The target is the peptidoglycan binding-like domain-containing protein from Actinomadura craniellae.

Target sequence: MWQYILYADNNMLWSEVDCVFGGGTAAATRQWQRAEGLTADGVVGPNTRGRADNYLAANGTAVTYFGATGTLSFTRSSGAGYYYYNGIRITYNRSGGTLPGC

Starting antibody Fv, numbered sequentially along each chain: VH: QVQLQETGGGLVQPGASMKLSCKASGFDIDDYNIYWVRQRPGQGLEWVAWIDAYDDTTDYNDKVKGRATITRDTSSNTAYLQMSSLTSEDTAVYYCARLGNDESYWGQGTTVTVSS VL: DIVLTQTPLTLPVSPGQRATISCRASQSLLRKNKNLLQWYQQKPGQPPKLLVYWGSNLLSGVPARFSGSGSGTDFTLTIHPVEPEDFATYFCQQSDDLSRTFGGGTKLEIK

Computed backbone of the complex, before any changes:
């Protein structure tokens, strides 16, 4: 989910979305954080997640992220903290760490 | 349907402690940030505490920091607000809430009265 | 903390008239193309009810006589025409940080 948000907010090219939280993702995260007026530590902590959540709008079980360059639609699974993008199960539950894929 | 219900209000003496409960139904309480917001008699709304859904990080209004603790228990689907060293300034209706952008869910509130 | 200043504190109006409520933020709430400001209605003995999100987006089921406008630091809630059920207190709320502070409120009263 996080790399998709970085893409939707013009901090990452689609070709760069590899579902691995590495140095490129950390740099894109710092860029995102600076644009949002947050501390640019490259870590997806509570303030970063909370800011990103402020661009979400719910529609039943669907959740839409309203990015700078486009929108992304996800399905939230109740009780699991999971989202689905194009039928792929994704999570938003990593604090400052590597995402185990998208 | 999403519901929140606060309990644990009542009359308390100055210097005492209280523990308020917020029972959630229609959603899992560990999936959303939970807020406590209070309203003193004839006053506006004042945030008290929040707990982060993903890592349980917490923060508090400066007026209650050091004497307030927000927690949640996923097994009972309930959030809690504990406060100590209560004064008359803590007399209020206490709401728990799930606050989003286009979604807002509030309980009916529980009244805490700290006797003068 | 982000301070929201609402004016007026009390707004007397007659049904059928226009009500205009202002909220000023201590910092810009504009992020990308979204204003991180909400409007709530509260009636006595009830919790707050969300009316407007992102400064100008009307929540589903809220009557079209309500509208939000403004950007950055200056925001307005307009009610036209005012109906008898609209007499209540109105709050703005910021969501630019996790504290989600509220304005002091504007009490809409029958004139």
């Amino acid at each position: 989910m996080w790399q998709y948000i970085l893409y939707a907010d013009n901090n990452m090219l689609w070709s760069e979305v590899d579902c691995v939280f590495g140095g490129g993702t950390a740099a894109a995260t710092r860029q995102w954080q600076r644009a949002e007026g947050l501390t640019a530590d490259g870590v997806v902590g509570p303030n970063t997640r909370g800011r990103a959540d402020n661009y979400l709008a719910a529609n039943g079980t669907a959740v839409t992220y309203f990015g700078a360059t486009g929108t992304l639609s996800f399905t939230r699974s109740s009780g699991a903290g999971y989202y689905y993008y194009n039928g792929i199960r994704i999570t938003y539950n990593r604090s400052g760490g590597t995402l185990p894929g998208c | 349907q999403v519901q929140l219900q606060e309990t644990g209000g009542g009359l308390v003496q100055p210097g005492a402690s209280m523990k308020l409960s917020c029972k959630a139904s229609g959603f899992d309480i560990d999936d959303y940030n939970i807020y406590w917001v209070r309203q003193r008699p004839g006053q506006g709304l004042e945030w008290v505490a929040w707990i982060d859904a993903y890592d349980d990080t917490t923060d508090y209004n400066d007026k209650v920091k050091g004497r307030a603790t927000i927690t949640r228990d996923t097994s009972s689907n309930t959030a809690y607000l504990q406060m100590s060293s209560l004064t008359s300034e803590d007399t209020a209706v206490y709401y728990c809430a799930r606050l989003g952008n286009d979604e807002s869910y509030w309980g009916q509130g529980t009244t805490v009265t700290v006797s003068s | 903390d982000i301070v929201l200043t609402q004016t007026p504190l009390t707004l007397p109006v007659s049904p059928g008239q226009r009500a205009t409520i202002s909220c000023r933020a201590s910092q810009s709430l504009l992020r990308k193309n979204k204003n991180l400001l909400q409007w709530y209605q509260q009636k006595p003995g009830q919790p707050p009810k969300l009316l407007v999100y992102w400064g100008s987006n009307l929540l589903s089921g809220v009557p079209a006589r309500f509208s939000g406008s403004g950007s950055g630091t200056d925001f307005t809630l307009t009610i036209h025409p005012v109906e008898p059920e609209d007499f209540a207190t109105y709050f703005c709320q910021q969501s630019d940080d996790l504290s989600r502070t509220f304005g002091g409120g504007t009490k809409l009263e029958i004139k």

All structures here are modeled, and every effect on binding is a prediction drawn from them rather than a measurement.

## Design 1: light-chain L36F

As a result of light-chain L36F, predicted affinity increases. In the starting design, this CDR-L1 leucine rests against the target's Asn54 alone. Phenylalanine keeps that contact and also reaches Arg51 and Tyr55 on the same target helix, while light-chain Arg31 gives up its own packing on Tyr55.

A broad, flat ring suits a surface made of arginine, amide and aromatic side chains, and the fuller coverage of the helix probably accounts for the gain. L36F is carried forward, and this design becomes the parent against which the next is judged.

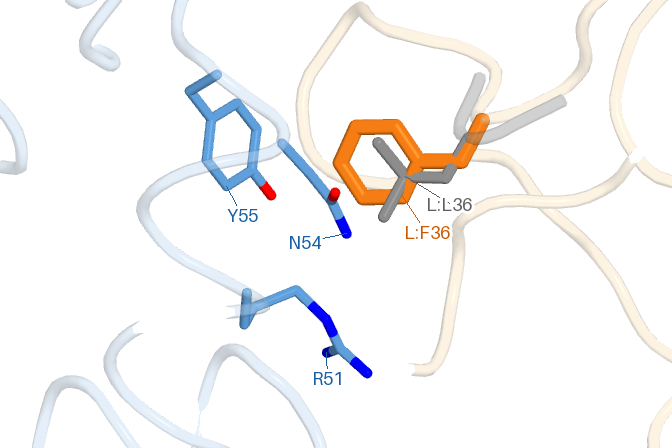
Light-chain L36F beside Arg51, Asn54 and Tyr55, with the old side chain in gray, the new one in orange and the target's residues in blue. In every panel, a dashed line is a polar contact in that particular model; the description keeps to bonds found in a majority of the models.

## Design 2: light-chain L98K

Versus the parent, light-chain L98K is predicted to bind worse. Leu98 in CDR-L3 lies against the target's Pro46. Lysine leaves the proline and instead packs and hydrogen-bonds with the target's Asn47, and light-chain Trp54 picks up some packing on target Asn54.

A proline ring offers a small nonpolar surface that leucine covers well. A hydrogen bond from a flexible, charged side chain, which must compete with water, appears to be a poor exchange for that contact. Leu98 stays.

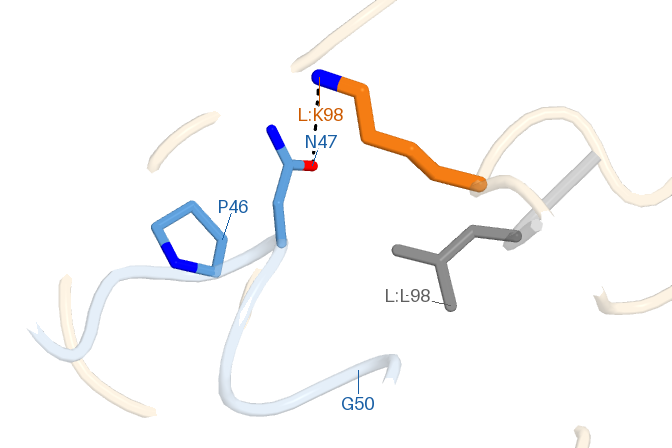
Light-chain L98K with the target's Pro46, Asn47 and Gly50.

## Design 3: heavy-chain Y32V

With heavy-chain Y32V, the Fv is expected to bind the target more readily. Neither residue does much directly at this CDR-H1 position: tyrosine only grazes the target's Arg76, and valine only grazes Gly81. The new interactions arise elsewhere in the heavy chain. Val2 packs on target Gly79, Arg98 hydrogen-bonds to the backbone of that glycine, and Asp31 forms a salt bridge with target Arg89.

One reasonable reading is that removing a bulky, underused ring lets the surrounding residues settle against the target's glycine-rich loop. Y32V joins L36F in the parent.

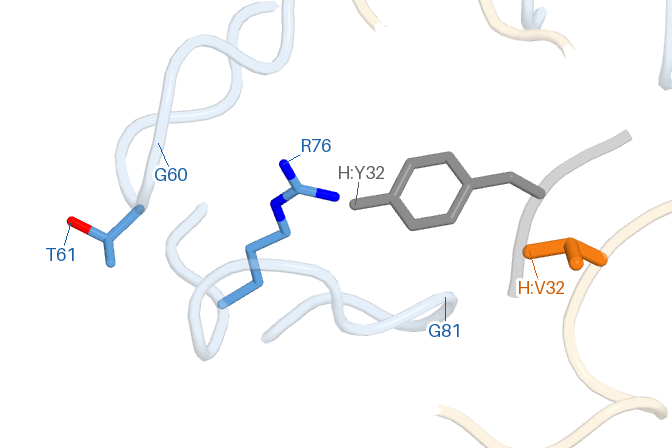
Heavy-chain Y32V with the target's Gly60, Thr61, Arg76 and Gly81.

## Design 4: light-chain L98F

Consider light-chain L98F, which worsens predicted binding by a wide margin. In the current parent, Leu98 touches both Pro46 and Asn47 of the target. Phenylalanine retains only Asn47.

Like lysine before it, the ring loses the proline, so being nonpolar is evidently not enough. The site may need leucine's compact, branched shape, although the lost contact alone does not clearly explain so large a drop. The parent keeps its leucine.

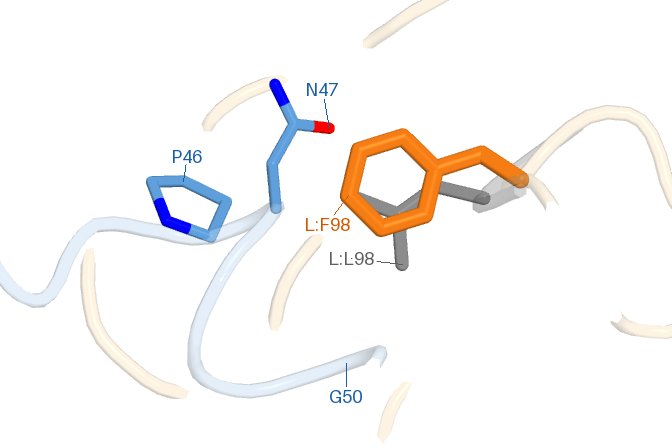
Light-chain L98F near Pro46, Asn47 and Gly50 of the target.

## Design 5: heavy-chain D52L

For the Fv in complex with the target, heavy-chain D52L is predicted to be a strongly affinity-reducing change. Asp52 in CDR-H2 packs on the target's Pro46 and forms a salt bridge with Arg49. The leucine variant cannot be placed on the target with confidence, so its contacts are unknown.

Leucine is close to aspartate in size but offers nothing to a positively charged guanidinium group. Loss of the charge pair is the likely cause, and the substitution is dropped.

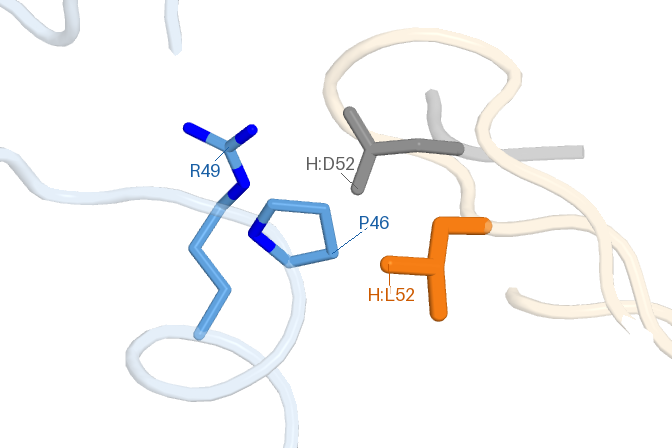
Heavy-chain D52L with the target's Pro46 and Arg49.

## Design 6: light-chain R31L

With light-chain R31L, predicted binding suffers badly. Arg31 in CDR-L1 hydrogen-bonds to the backbone of target Glu36 and packs on target Arg51, despite their like charges. Leucine keeps the packing and removes the apparent repulsion, but cannot make the hydrogen bond. Heavy-chain Asp31 gains a contact with target Tyr82, and light-chain Lys32 a hydrogen bond to target Tyr65, without making up the difference.

The backbone bond seems to be worth more than the nearby like charge costs. Arg31 is retained.

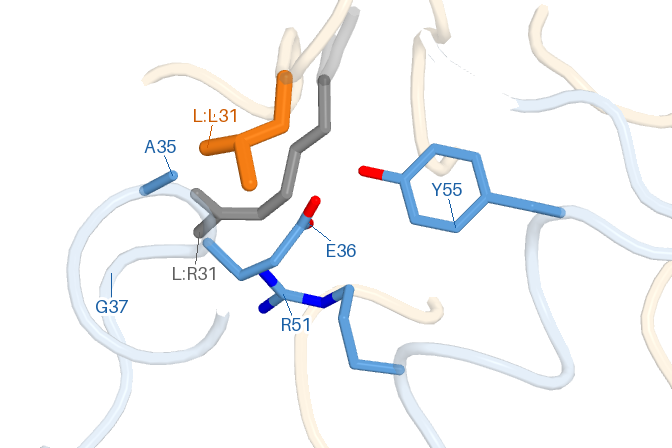
Light-chain R31L among the target's Glu36, Gly37, Arg51 and Tyr55.

## Design 7: heavy-chain D52N

As a result of heavy-chain D52N, predicted affinity falls steeply. The parent's aspartate sits on target Pro46 and pairs with Arg49, whereas the asparagine variant yields no reliable model of the complex.

Asparagine preserves nearly the same shape and can still form hydrogen bonds, making this a cleaner test than leucine. The result suggests that the negative charge itself is what matters opposite Arg49. Asp52 remains.

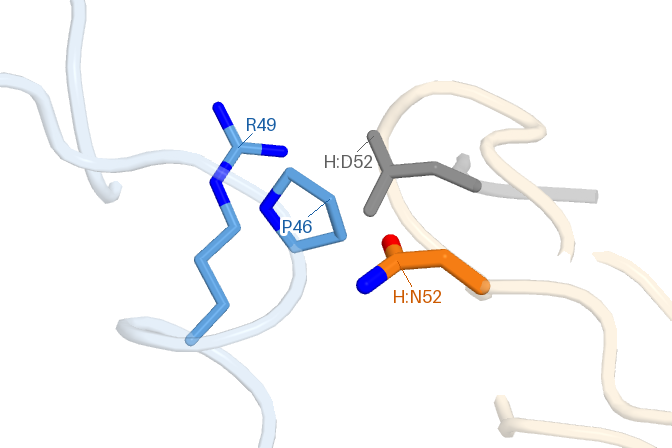
Heavy-chain D52N beside Pro46 and Arg49 of the target.

## Design 8: light-chain K32V

Versus the parent, light-chain K32V is predicted to bind far worse. Lys32 in CDR-L1 forms salt bridges with the target's Asp9 and Glu36 and packs against Tyr55 and Ala68. Valine makes only glancing contact with Ala35, Glu36, Tyr55 and Ala68, and neighboring light-chain Arg31 loses its hydrogen bond to the Glu36 backbone.

A short, neutral side chain can neither reach into this acidic site nor balance its charge, and the disruption appears to spread along the loop. The substitution is not kept.

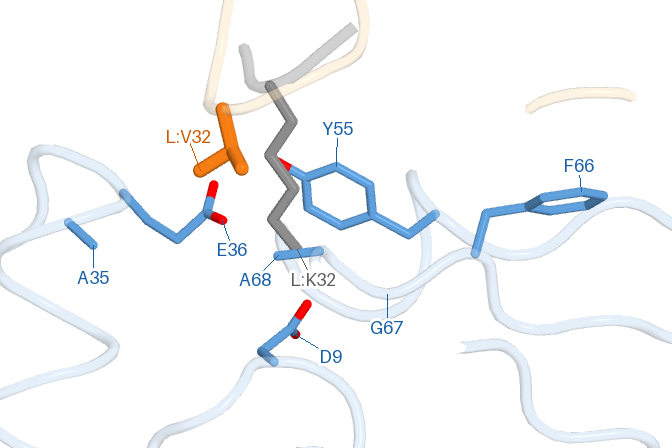
Light-chain K32V with target residues including Asp9, Glu36, Tyr55 and Ala68.

## Design 9: light-chain K32R

With light-chain K32R, the Fv is expected to bind the target about as before. Arginine reproduces the lysine's salt bridges to target Asp9 and Glu36 and its packing on Tyr55 and Ala68, and adds some packing against Asp9.

Taken with the valine result, this implies that the site needs a long, positively charged side chain and cares little which one. With no clear advantage for arginine, the parent keeps Lys32.

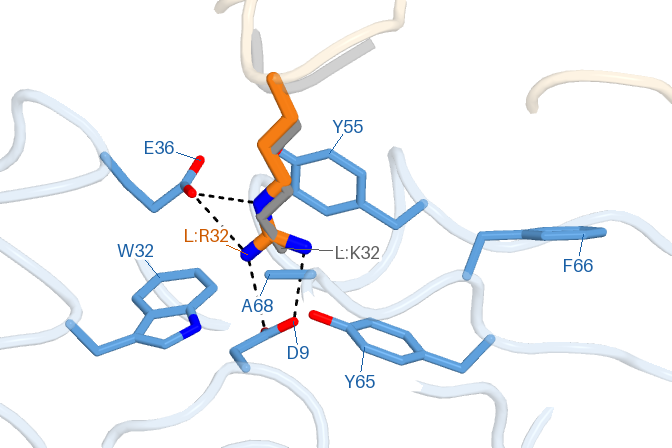
Light-chain K32R with the target's Asp9, Trp32, Glu36, Tyr55 and Ala68.

## Design 10: heavy-chain Y54L

Consider heavy-chain Y54L, which leaves predicted binding essentially alone. Tyr54 in CDR-H2 lies against the target's Arg49, Tyr92 and Arg94. Leucine holds on to Arg49 and Tyr92 but no longer meets Arg94.

Nonpolar packing on the retained residues seems sufficient, with little owed to the aromatic ring, its hydroxyl or the Arg94 contact. Leucine is tolerated but brings no gain, so Tyr54 stays.

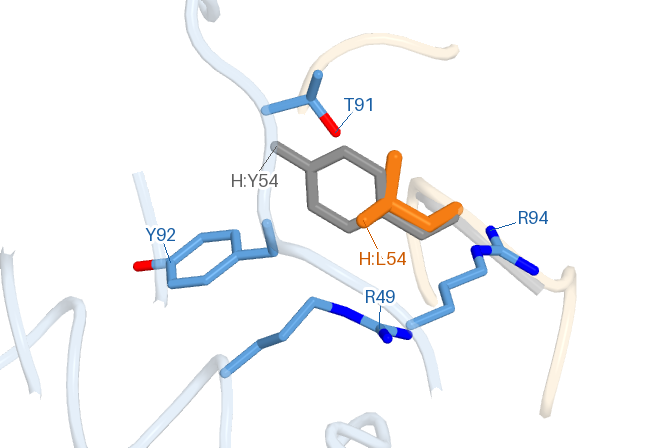
Heavy-chain Y54L near the target's Arg49, Thr91, Tyr92 and Arg94.

## Design 11: heavy-chain D52K

In the modeled complex, heavy-chain D52K is a severely affinity-reducing change. It replaces the aspartate that contacts target Pro46 and Arg49 with a longer side chain of opposite charge, and again no trustworthy binding pose emerges.

Lysine would be expected to repel Arg49. Since nonpolar, neutral polar and positive replacements all fare very poorly, the simplest inference is that each lacks the carboxylate needed for the salt bridge. The parent is unchanged.

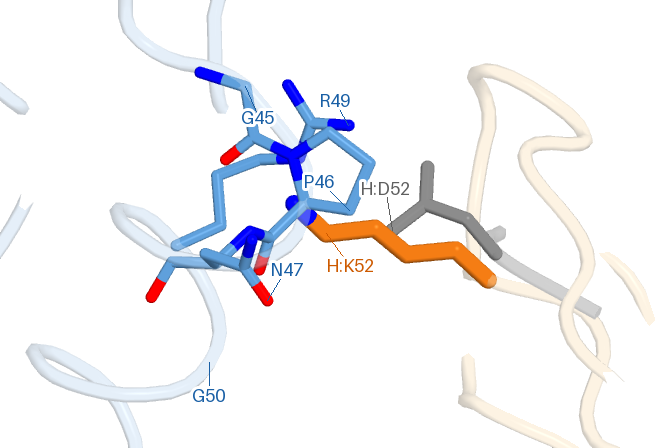
Heavy-chain D52K laid onto the parent's pose, with the target's Pro46, Asn47 and Arg49.

## Design 12: light-chain R31Y

In the case of light-chain R31Y, predicted binding suffers heavily. Tyrosine packs on both Glu36 and Arg51 of the target, but lacks the arginine's hydrogen bond to the Glu36 backbone. Light-chain Lys32 gains contacts with target Asp9 and Tyr65, and heavy-chain Asp31 with target Tyr82.

As with leucine, added contacts do not compensate. Both replacements give up the backbone bond and the positive charge beside an acidic patch, and either loss could be responsible. Arg31 stays in the parent.

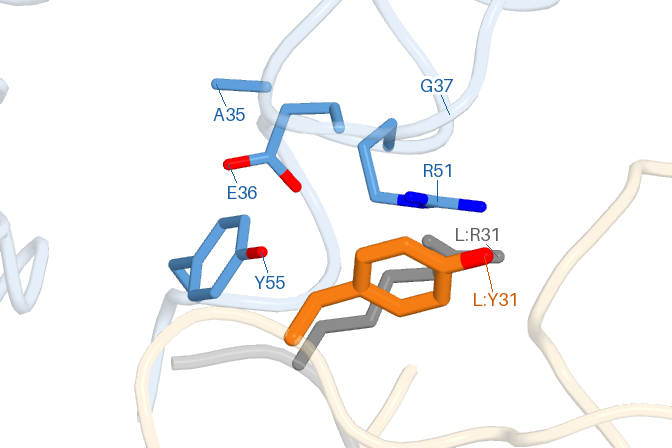
Light-chain R31Y with Glu36, Gly37, Arg51 and Tyr55 of the target.

## Design 13: heavy-chain E103L

As a result of heavy-chain E103L, predicted affinity decreases. In the parent, Glu103 of CDR-H3 packs on the target's Ala58 and forms a salt bridge with Arg76. Leucine merely brushes these residues.

It thus removes a charge pair without supplying useful nonpolar packing in return, which probably explains the decline. The penalty is milder than at heavy-chain Asp52, suggesting a supporting role for this salt bridge. Glu103 is kept.

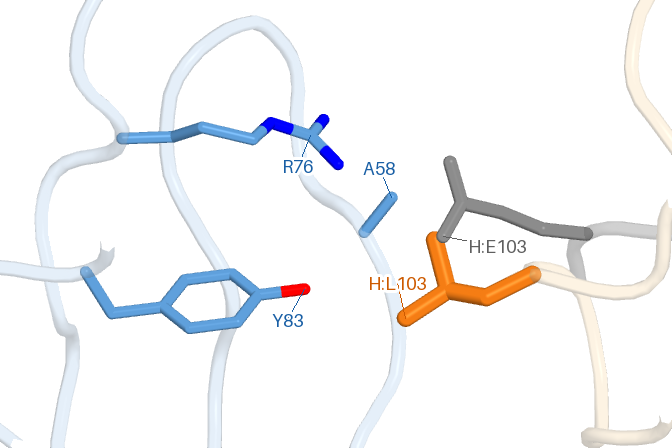
Heavy-chain E103L with the target's Ala58, Arg76 and Tyr83.

## Design 14: light-chain W54V

Versus the parent, light-chain W54V is predicted to bind much worse. Trp54 in CDR-L2 hydrogen-bonds to the backbone of target Asn54 and spreads across Tyr55, Leu56, Ala57 and Phe66. Valine makes no consistent contact with the target. CDR-H3 is affected too: heavy-chain Asn101 trades its bond to the target's Leu56 backbone for one to Asn54, and heavy-chain Asp102 stops packing on Ala57 and Ala58.

The indole combines a wide nonpolar face with a hydrogen-bond donor, and valine offers neither. Tryptophan may also help hold CDR-H3 against the target strand. It is retained.

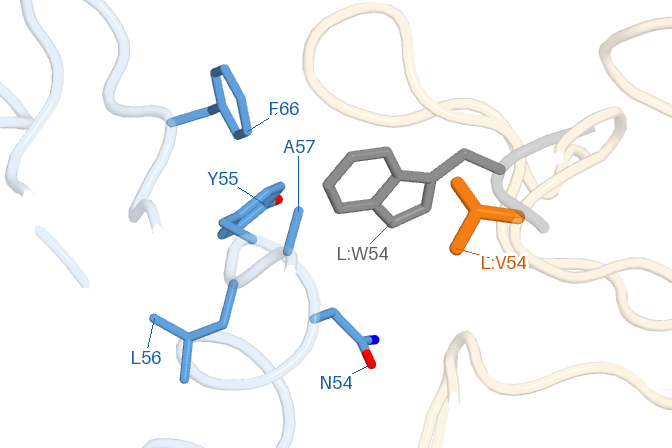
Light-chain W54V with the target's Asn54, Tyr55, Leu56, Ala57 and Phe66.

## Design 15: heavy-chain D102N

With heavy-chain D102N, the Fv is expected to bind the target more readily. Asp102 in CDR-H3 packs on target Ala57 and Ala58 and hydrogen-bonds to the backbone of Ala58 and Asn59. Asparagine keeps only the Ala57 packing and the Ala58 backbone bond, and heavy-chain Asn101 loses its bond to the backbone of target Asn54.

The contacts do not explain the improvement. One possibility is that this aspartate, which has no salt-bridge partner on the target, is costly to strip of water, whereas a neutral amide lies more easily against the strand. D102N is carried forward.

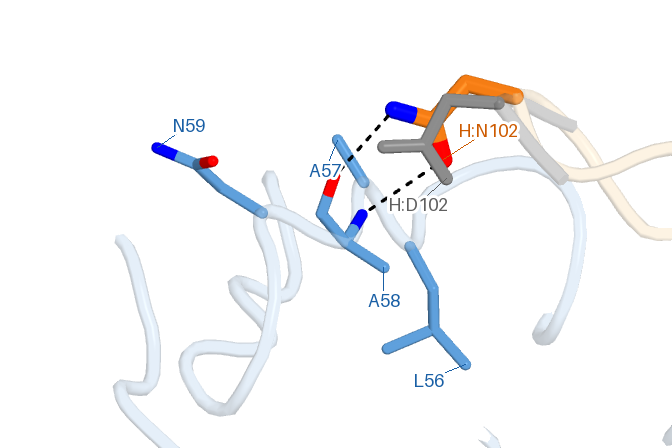
Heavy-chain D102N along the target's Leu56, Ala57, Ala58 and Asn59.

## The resulting design

The best design overall is design 15, which combines light-chain L36F with heavy-chain Y32V and D102N. It is predicted to bind far better than the starting Fv, and its interface is modeled with confidence.

Final sequence: VH: QVQLQETGGGLVQPGASMKLSCKASGFDIDDVNIYWVRQRPGQGLEWVAWIDAYDDTTDYNDKVKGRATITRDTSSNTAYLQMSSLTSEDTAVYYCARLGNNESYWGQGTTVTVSS VL: DIVLTQTPLTLPVSPGQRATISCRASQSLLRKNKNFLQWYQQKPGQPPKLLVYWGSNLLSGVPARFSGSGSGTDFTLTIHPVEPEDFATYFCQQSDDLSRTFGGGTKLEIK

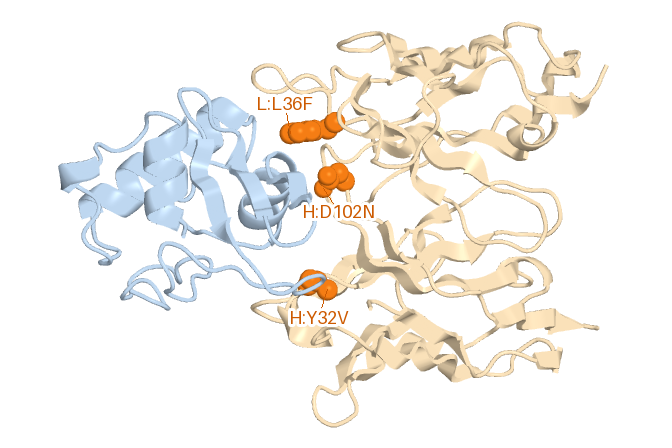
The whole final complex, with the target in pale blue, the binder in pale orange and the side chains that differ from the start as orange spheres.

## What this target wants from a binder

The predictions favor matching the target's charged sites. Its Arg49 calls for aspartate at heavy-chain 52, where even asparagine is not tolerated, and its Arg76 is better served by glutamate than leucine at heavy-chain 103. Its Asp9 and Glu36 call for lysine or arginine at light-chain 32, alongside arginine at light-chain 31 to bond with the Glu36 backbone.

Around the end of the target helix and the strand that follows, the models favor large aromatics: phenylalanine at light-chain 36 over Arg51, Asn54 and Tyr55, and tryptophan at light-chain 54 over Tyr55 through Ala57 and Phe66. Elsewhere they prefer leucine at light-chain 98 against target Pro46, a small valine at heavy-chain 32 near the glycine-rich loop, and neutral asparagine at heavy-chain 102 against the strand backbone. Heavy-chain 54 accepts either tyrosine or leucine.

The predictions argue against replacing a salt-bridging residue with a nonpolar one, shrinking light-chain Trp54, putting lysine or phenylalanine at light-chain 98, or removing light-chain Arg31 merely because it sits near another arginine. They also caution against judging a substitution by how many contacts it adds, since here some additions accompany weaker predicted binding and some losses accompany stronger.